Researcher: The binder covers a helical face of an HTH deoR-type domain-containing protein from Eubacteriales, along with a neighbouring strand and loops.

The target sequence is: MPAGRMMTEGEKRRMNILEILENRSSPVSGTELAGRLGVSRQVIVQDIALLRADNKEIMSTYRGYMFHNPDMGAGTCVRVFRVNHATEDTLDELQTIVDYGGKVLDVSVEHELYGHITVDLIINNRLDAAEFVANMKTSRDQPLKALTGGSHYHTVAAGEERYLQMIEDELEKKGYIQH

The starting minibinder, of 75 residues, is: MSLRELYRRWLEELSPEEREYFRRAAREVLRGLRSGDPSAMEDPELARQFVEFYLLDGYEMGFSSMEEFAEVTAQ

Predicted structure:
């Protein structure tokens, strides 16, 4: 900010969000941010979008927001899987990945107009997968639902390459891999 | 108050620079949607950022479609 310029209430709030996230090592829920900052959850959602547009590496998880930890991939193996399945298969897909030692980091789709669209999706265990799918079932107009069926991608991390290969083999047996 | 009206009020709280950023991003998305042609967009990355915003959080804002969300934002 230039010296001598007063910050807007929105700018102050976004600075406070950054400070909160910088001082936490785990996700902070949108509800907690809203309560601490005295605004609605929708305001927090919109603030996060603006911070991302300003190149802040903020991840959205179903448990809340966090800064991308650059050490997240250190000492781990990563592979991108291209999959195609019905929305109804989403739980089985995600649980298969975590059962073989994988962690899902995102979901992506190739959009005909807008290119490669990537949205954070953190699935570390079977409970994460079940909660995500349950949330999708209770939201009629959930935009993320469009990313859970048909052709899409996941970035998956695992401790060893052999786990990634086992995941790929199992997803292939289930017919989820798209070549 | 409807979620759409809450969103419009939030847009009014933005600085002029921030409001223009969202306006430009929404207009790029509309260029893509209305033309059906990616080359119609002058800043495709800006459009992509707005699309990701809609997909990530759009249902909580009460909008029935990305086009409607972009139209409100572009005003």
């Amino acid at each position: 900010m230039p010296a001598g310029r007063m910050m807007t209430e929105g700018e102050k709030r976004r600075m406070n969000i950054l400070e909160i996230l910088e001082n936490r090592s785990s996700p902070v829920s949108g509800t907690e941010l809203a309560g601490r900052l005295g605004v609605s959850r929708q305001v927090i959602v919109q603030d996060i979008a603006l911070l991302r547009a300003d190149n802040k590496e903020i991840m959205s998880t179903y448990r809340g927001y966090m800064f991308h930890n650059p050490d997240m991939g250190a000492g781990t193996c990563v592979r991108v899987f291209r999959v195609n399945h019905a929305t109804e298969d989403t739980l089985d897909e995600l649980q298969t990945i975590v059962d073989y030692g994988g962690k899902v980091l995102d979901v992506s789709v190739e959009h005909e107009l807008y290119g490669h669209i990537t949205v954070d999706l953190i699935i570390n265990n079977r409970l994460d997968a079940a909660e995500f799918v349950a949330n999708m079932k209770t939201s009629r107009d959930q935009p993320l639902k469009a990313l859970t069926g048909g052709s899409h991608y996941h970035t998956v991390a695992a401790g060893e390459e052999r786990y990634l290969q086992m995941i790929e083999d199992e997803l292939e047996k289930k017919g989820y891999i798209q070549h | 108050m409807s979620l759409r009206e809450l969103y419009r009020r939030w847009l009014e709280e933005l600085s002029p620079e921030e409001r223009e950023y969202f306006r430009r991003a929404a207009r790029e998305v509309l260029r893509g949607l209305r033309s059906g042609d990616p080359s119609a967009m002058e800043d495709p990355e800006l459009a992509r950022q707005f699309v990701e915003f809609y997909l990530l959080d759009g249902y909580e804002m009460g909008f029935s479609s990305m086009e409607e969300f972009a139209e409100v934002t572009a005003q």

Modeller: All structures and binding outcomes here are computed, with nothing measured at the bench. Each candidate is made from and compared with the template, the best design so far.

Researcher: What do the binder replacements L14I, E52T and L55F do together?

Modeller: This candidate ranks far lower. In the template's third helix, Glu52 hydrogen-bonds to the backbone of target Thr118, and Leu55 rests against target Val119 and Pro143. Binder Leu14, in a loop, has no steady partner. The candidate cannot be placed reliably, so its contacts are unknown and no single replacement takes the blame.

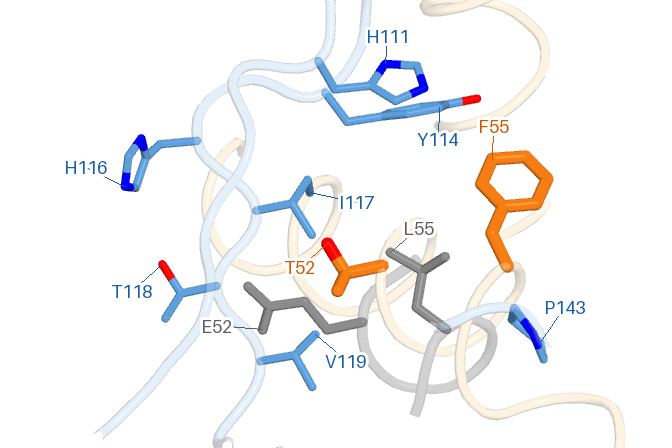
L55F and E52T laid onto the template's pose near target Thr118, Val119 and Pro143, with old side chains gray, new ones orange and target residues blue. These views use one predicted model apiece and draw its polar contacts as dashes; the text counts only contacts that most of the models share.

Researcher: And V29A with F53W?

Modeller: Predicted binding is improved, making this the template. In helix 2, Ala29 keeps the backbone hydrogen bond to target Tyr114 but gives up valine's packing. In helix 3, Trp53 lies against target Ala49, whereas phenylalanine meets target Val45 and Gln46. Some contacts elsewhere disappear, and either replacement could supply the gain.

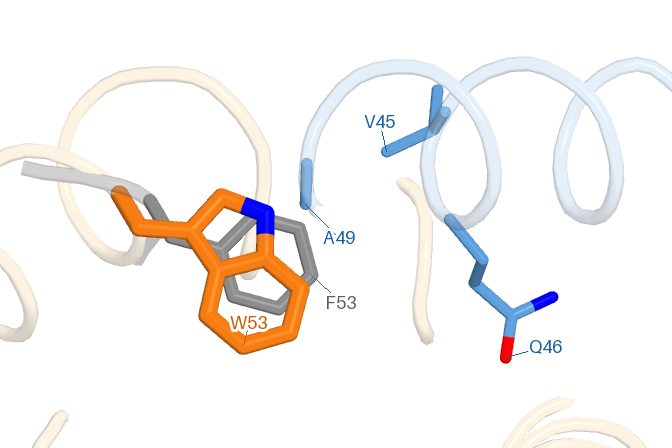
F53W beside target Val45, Gln46 and Ala49.

Researcher: What about W53L?

Modeller: It ranks lower. Leucine loses the contact with target Ala49 and only grazes Val45, suggesting that this helical patch needs a larger side chain to cover it.

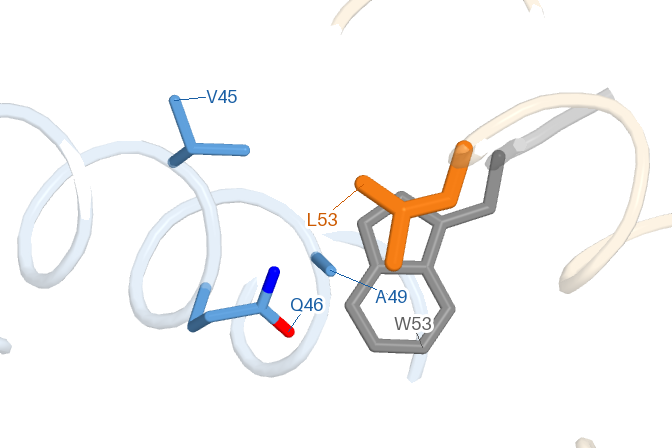
W53L beside target Val45, Gln46 and Ala49.

Researcher: How does E52Y fare?

Modeller: Predicted binding is sharply reduced. Tyrosine lies against target Arg52 and Val119, but the hydrogen bond to the Thr118 backbone disappears, and binder Leu55 leaves target Val119. The new packing seems a poor exchange for a polar anchor on the strand.

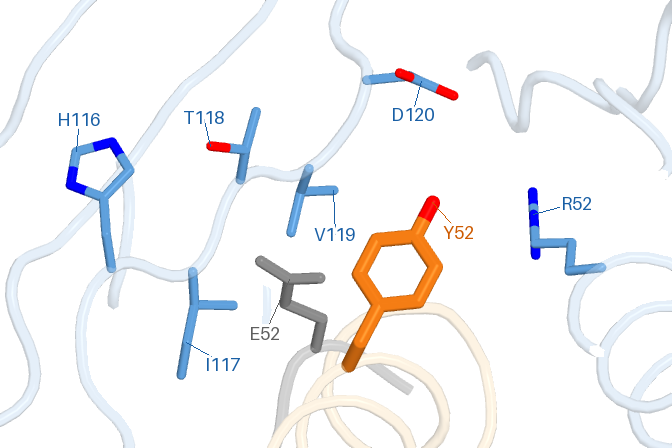
E52Y with target Arg52, Thr118 and Val119.

Researcher: Take V51L and E60L together.

Modeller: The pair ranks much lower, with no dependable pose. In the template's third helix, Val51 nestles against target Tyr114 and Ile117, while Glu60 forms a salt bridge with target Arg41. Leucine might crowd the first site and cannot supply the charge at the second, but the effects are not separated.

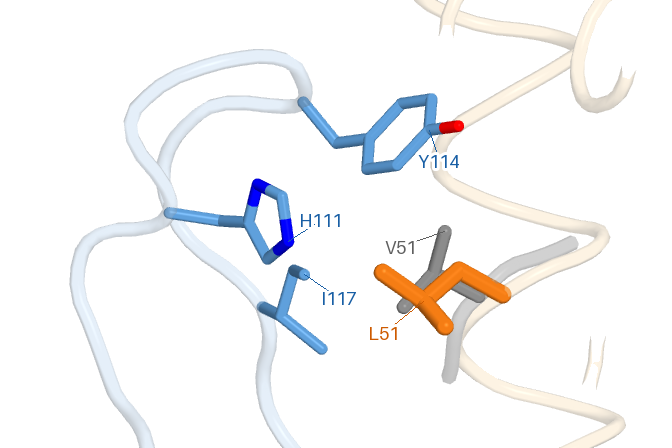
V51L among target His111, Tyr114 and Ile117.

Researcher: What happens with L56Q?

Modeller: It ranks higher and becomes the template. At this helix 3 position, leucine contacts target Ser60 and Val119. Glutamine keeps the Val119 contact and hydrogen-bonds to the backbone of target Asp120, plausibly adding another anchor along the strand. Binder Glu18 also regains a salt bridge with target Arg14.

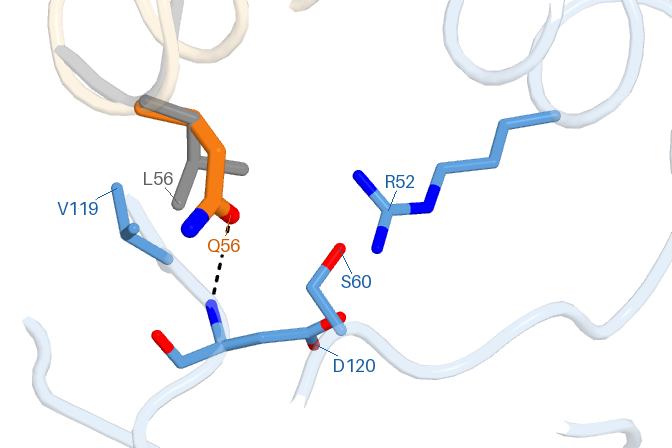
L56Q with target Ser60, Val119 and Asp120.

Researcher: And E13D, in helix 1?

Modeller: Predicted binding is essentially unchanged, so the template keeps Glu13. Glutamate only brushes target Arg13, and the shorter aspartate only brushes target Thr8, consistent with a peripheral position.

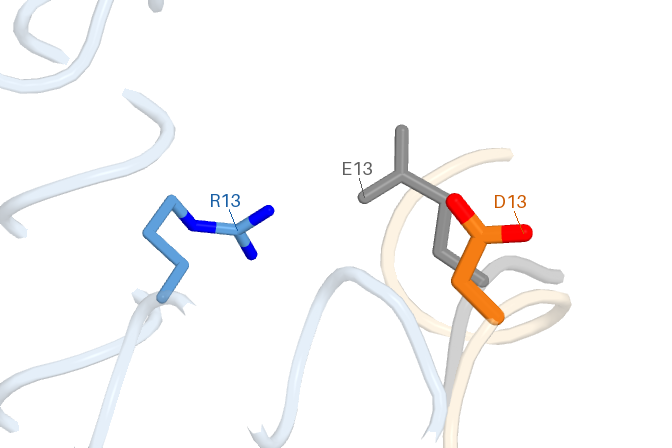
E13D near target Arg13.

Researcher: What about L3P, L6E and G32A?

Modeller: This candidate ranks higher, and all three carry forward. In helix 1, Pro3 preserves leucine's backbone hydrogen bond to target Gln42. Glu6 still touches that residue, adding packing against target Val43 and a hydrogen bond to Ser40 that leucine's side chain cannot make. In helix 2, Ala32 settles against target Tyr114, which glycine hardly reaches, although binder Leu33 loses its backbone bond there. The credit belongs to the group.

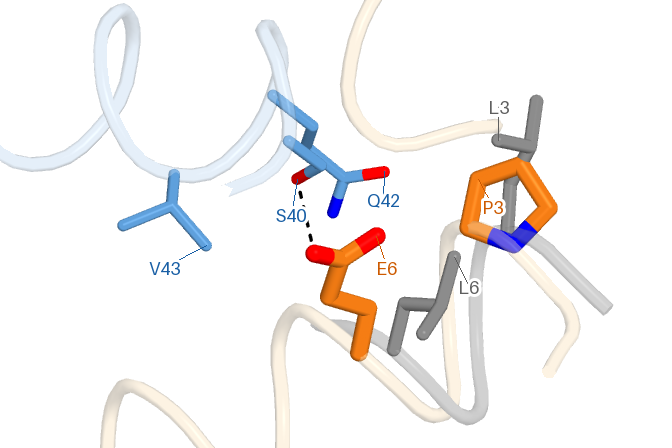
L6E and L3P beside target Ser40, Gln42 and Val43.

Researcher: How does W10F compare?

Modeller: Predicted binding is reduced. Trp10 in helix 1 lies across target Gln46 and Leu50 and hydrogen-bonds to Asp47. Phenylalanine, smaller and lacking the ring NH, keeps only Gln46, which probably explains the drop. Binder Glu18 also loses its salt bridge.

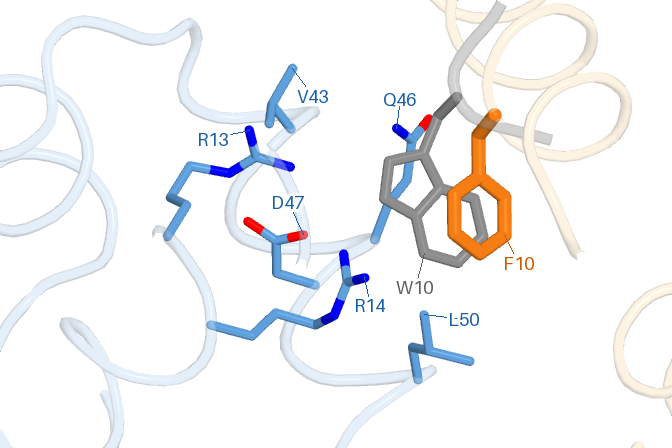
W10F with target Gln46, Asp47 and Leu50.

Researcher: And M66F, in helix 4?

Modeller: That ranks lower. Methionine fits against target Tyr114, whereas phenylalanine hardly meets it, and binder Tyr54 loses contact with target Pro143. A flexible chain may suit this spot better than a rigid ring.

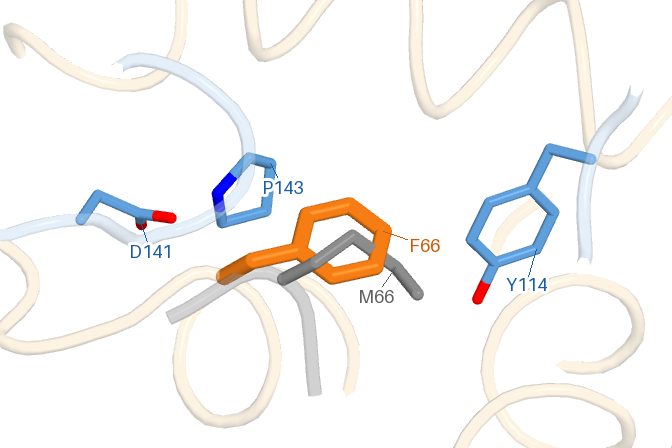
M66F near target Tyr114, Asp141 and Pro143.

Researcher: What comes of F22L, Q56N and Y59G?

Modeller: Predicted binding is reduced. Leu22 in helix 2 retains phenylalanine's contact with target Leu50. The shorter Asn56 still meets target Val119 but misses the Asp120 backbone. In helix 3, Tyr59 covers target Ser139, Asp141 and Gln142, while glycine merely skims that region. Either loss could matter.

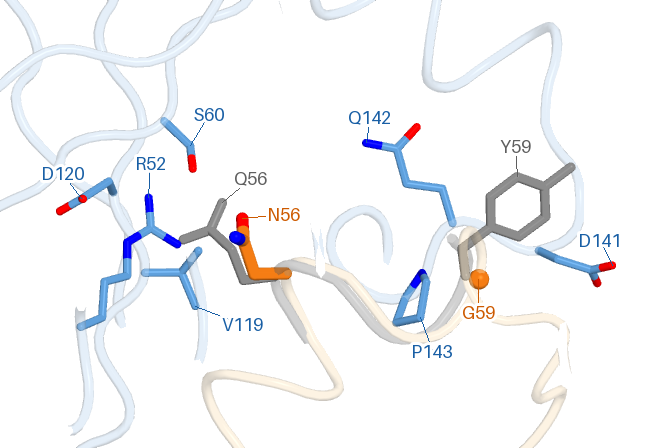
Q56N and Y59G with target Val119, Asp120, Asp141 and Gln142.

Researcher: Consider A32G with Y54F.

Modeller: It ranks about level, and the template stays. Gly32 loosens the packing against target Tyr114, but binder Leu33 recovers its backbone bond there, perhaps compensating. Phe54 in helix 3 meets target Pro143 as tyrosine does, so the hydroxyl looks dispensable.

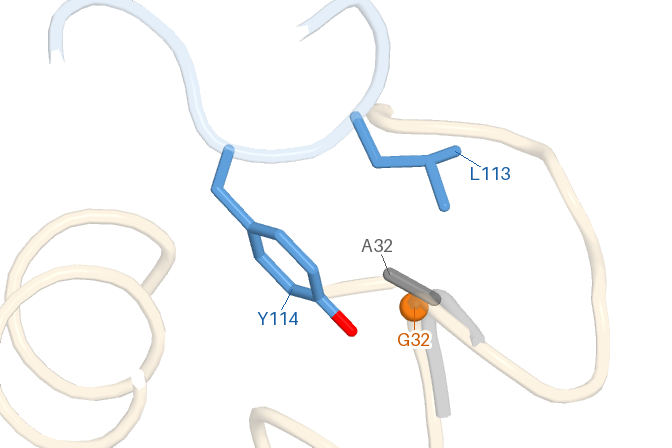
A32G beside target Leu113 and Tyr114.

Researcher: What does L14K do?

Modeller: The candidate ranks lower. The loop leucine only grazes target Arg14 and Leu50, while lysine forms a salt bridge with target Asp54. The pose shifts, taking binder Pro3 and Glu6 from target Gln42 to Gln46 and breaking the bond to Ser40. That rearrangement may cost more than the bridge provides.

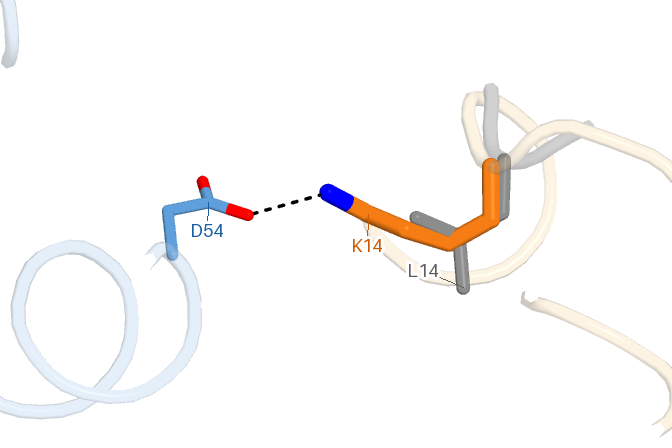
L14K near target Asp54, with the old binder laid onto the new pose.

Researcher: And L14M with Y54V?

Modeller: Predicted binding is reduced. Met14 gains firmer contact with target Leu50, but Val54 scarcely reaches target Pro143, and binder Met66 leaves target Tyr114. Losing the ring at position 54 is a plausible cause, though it is not isolated.

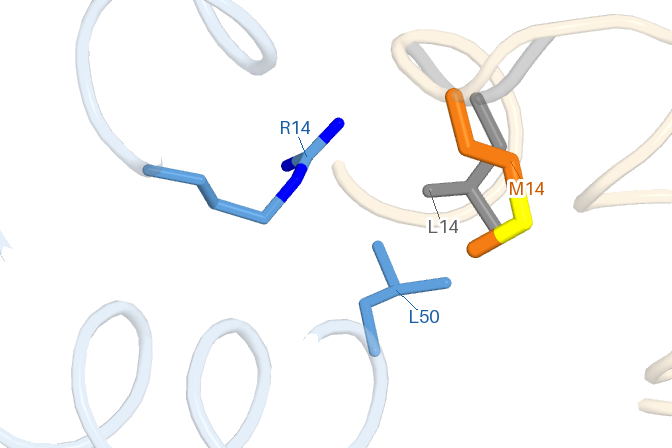
L14M beside target Arg14 and Leu50.

Researcher: How about A29K?

Modeller: It ranks far lower. Alanine offers target Tyr114 just a backbone hydrogen bond, while lysine both bonds to it and presses against it. However, binder Met41, Arg48 and Glu60 lose their packing against target Tyr114, Ile117 and Val45, respectively. The long, charged chain seems to disturb the surrounding fit.

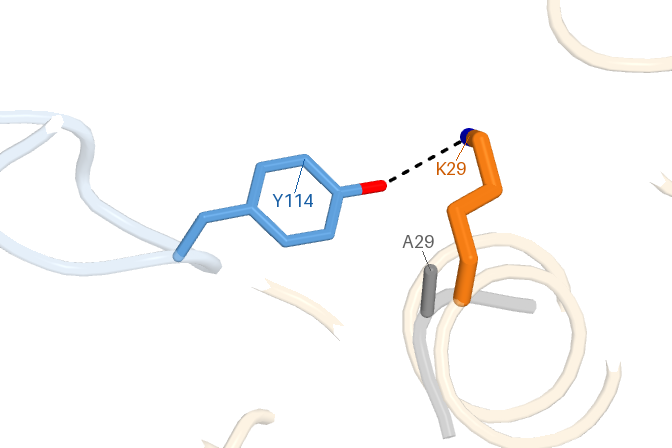
A29K beside target Tyr114.

Researcher: What about R48F, E52L and M66Y?

Modeller: Predicted binding is greatly reduced, and no trustworthy pose emerges. In the template, Arg48 and Glu52 in helix 3 lie against target Ile117, and Met66 against target Tyr114. Leu52 cannot reproduce glutamate's hydrogen bond to target Thr118, which fits the other results at that position, but all three replacements may contribute.

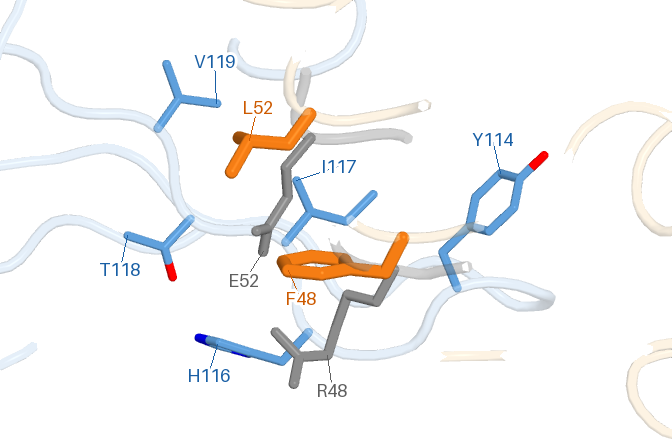
E52L and R48F near target Tyr114, Ile117 and Thr118.

Researcher: Which design ranks highest overall?

Modeller: The template carrying L3P, L6E, V29A, G32A, F53W and L56Q. It ranks far above the start, with a confidently predicted interface.

Its sequence is: MSPREEYRRWLEELSPEEREYFRRAAREALRALRSGDPSAMEDPELARQFVEWYLQDGYEMGFSSMEEFAEVTAQ

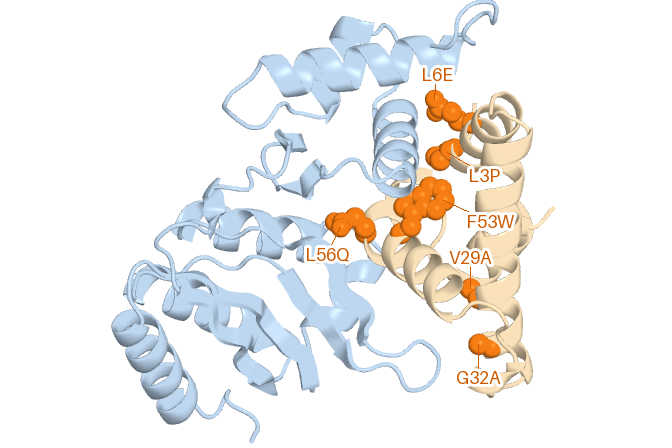
The whole final complex, with the target pale blue, the binder pale orange and side chains that differ from the start as orange spheres.

Researcher: What does this target want from a binder?

Modeller: Along the target's strand, the predictions favor polar side chains long enough to reach the backbone: binder Glu52 for target Thr118, and binder Gln56 for target Asp120. On the helical face they favor large aromatics, with binder Trp10 spanning target Gln46, Asp47 and Leu50, and binder Trp53 covering target Ala49. Around target Tyr114, they prefer a small residue at binder position 29 and flexible methionine at 66.

Combined replacements give less certain support to the binder's compact Val51, acidic Glu6 and Glu60, and rings at 54 and 59. The predictions argue against trading the strand's hydrogen bonds for hydrophobic bulk, shrinking the tryptophans, or placing lysine at 14 or 29, where a new contact comes with the loss of established ones.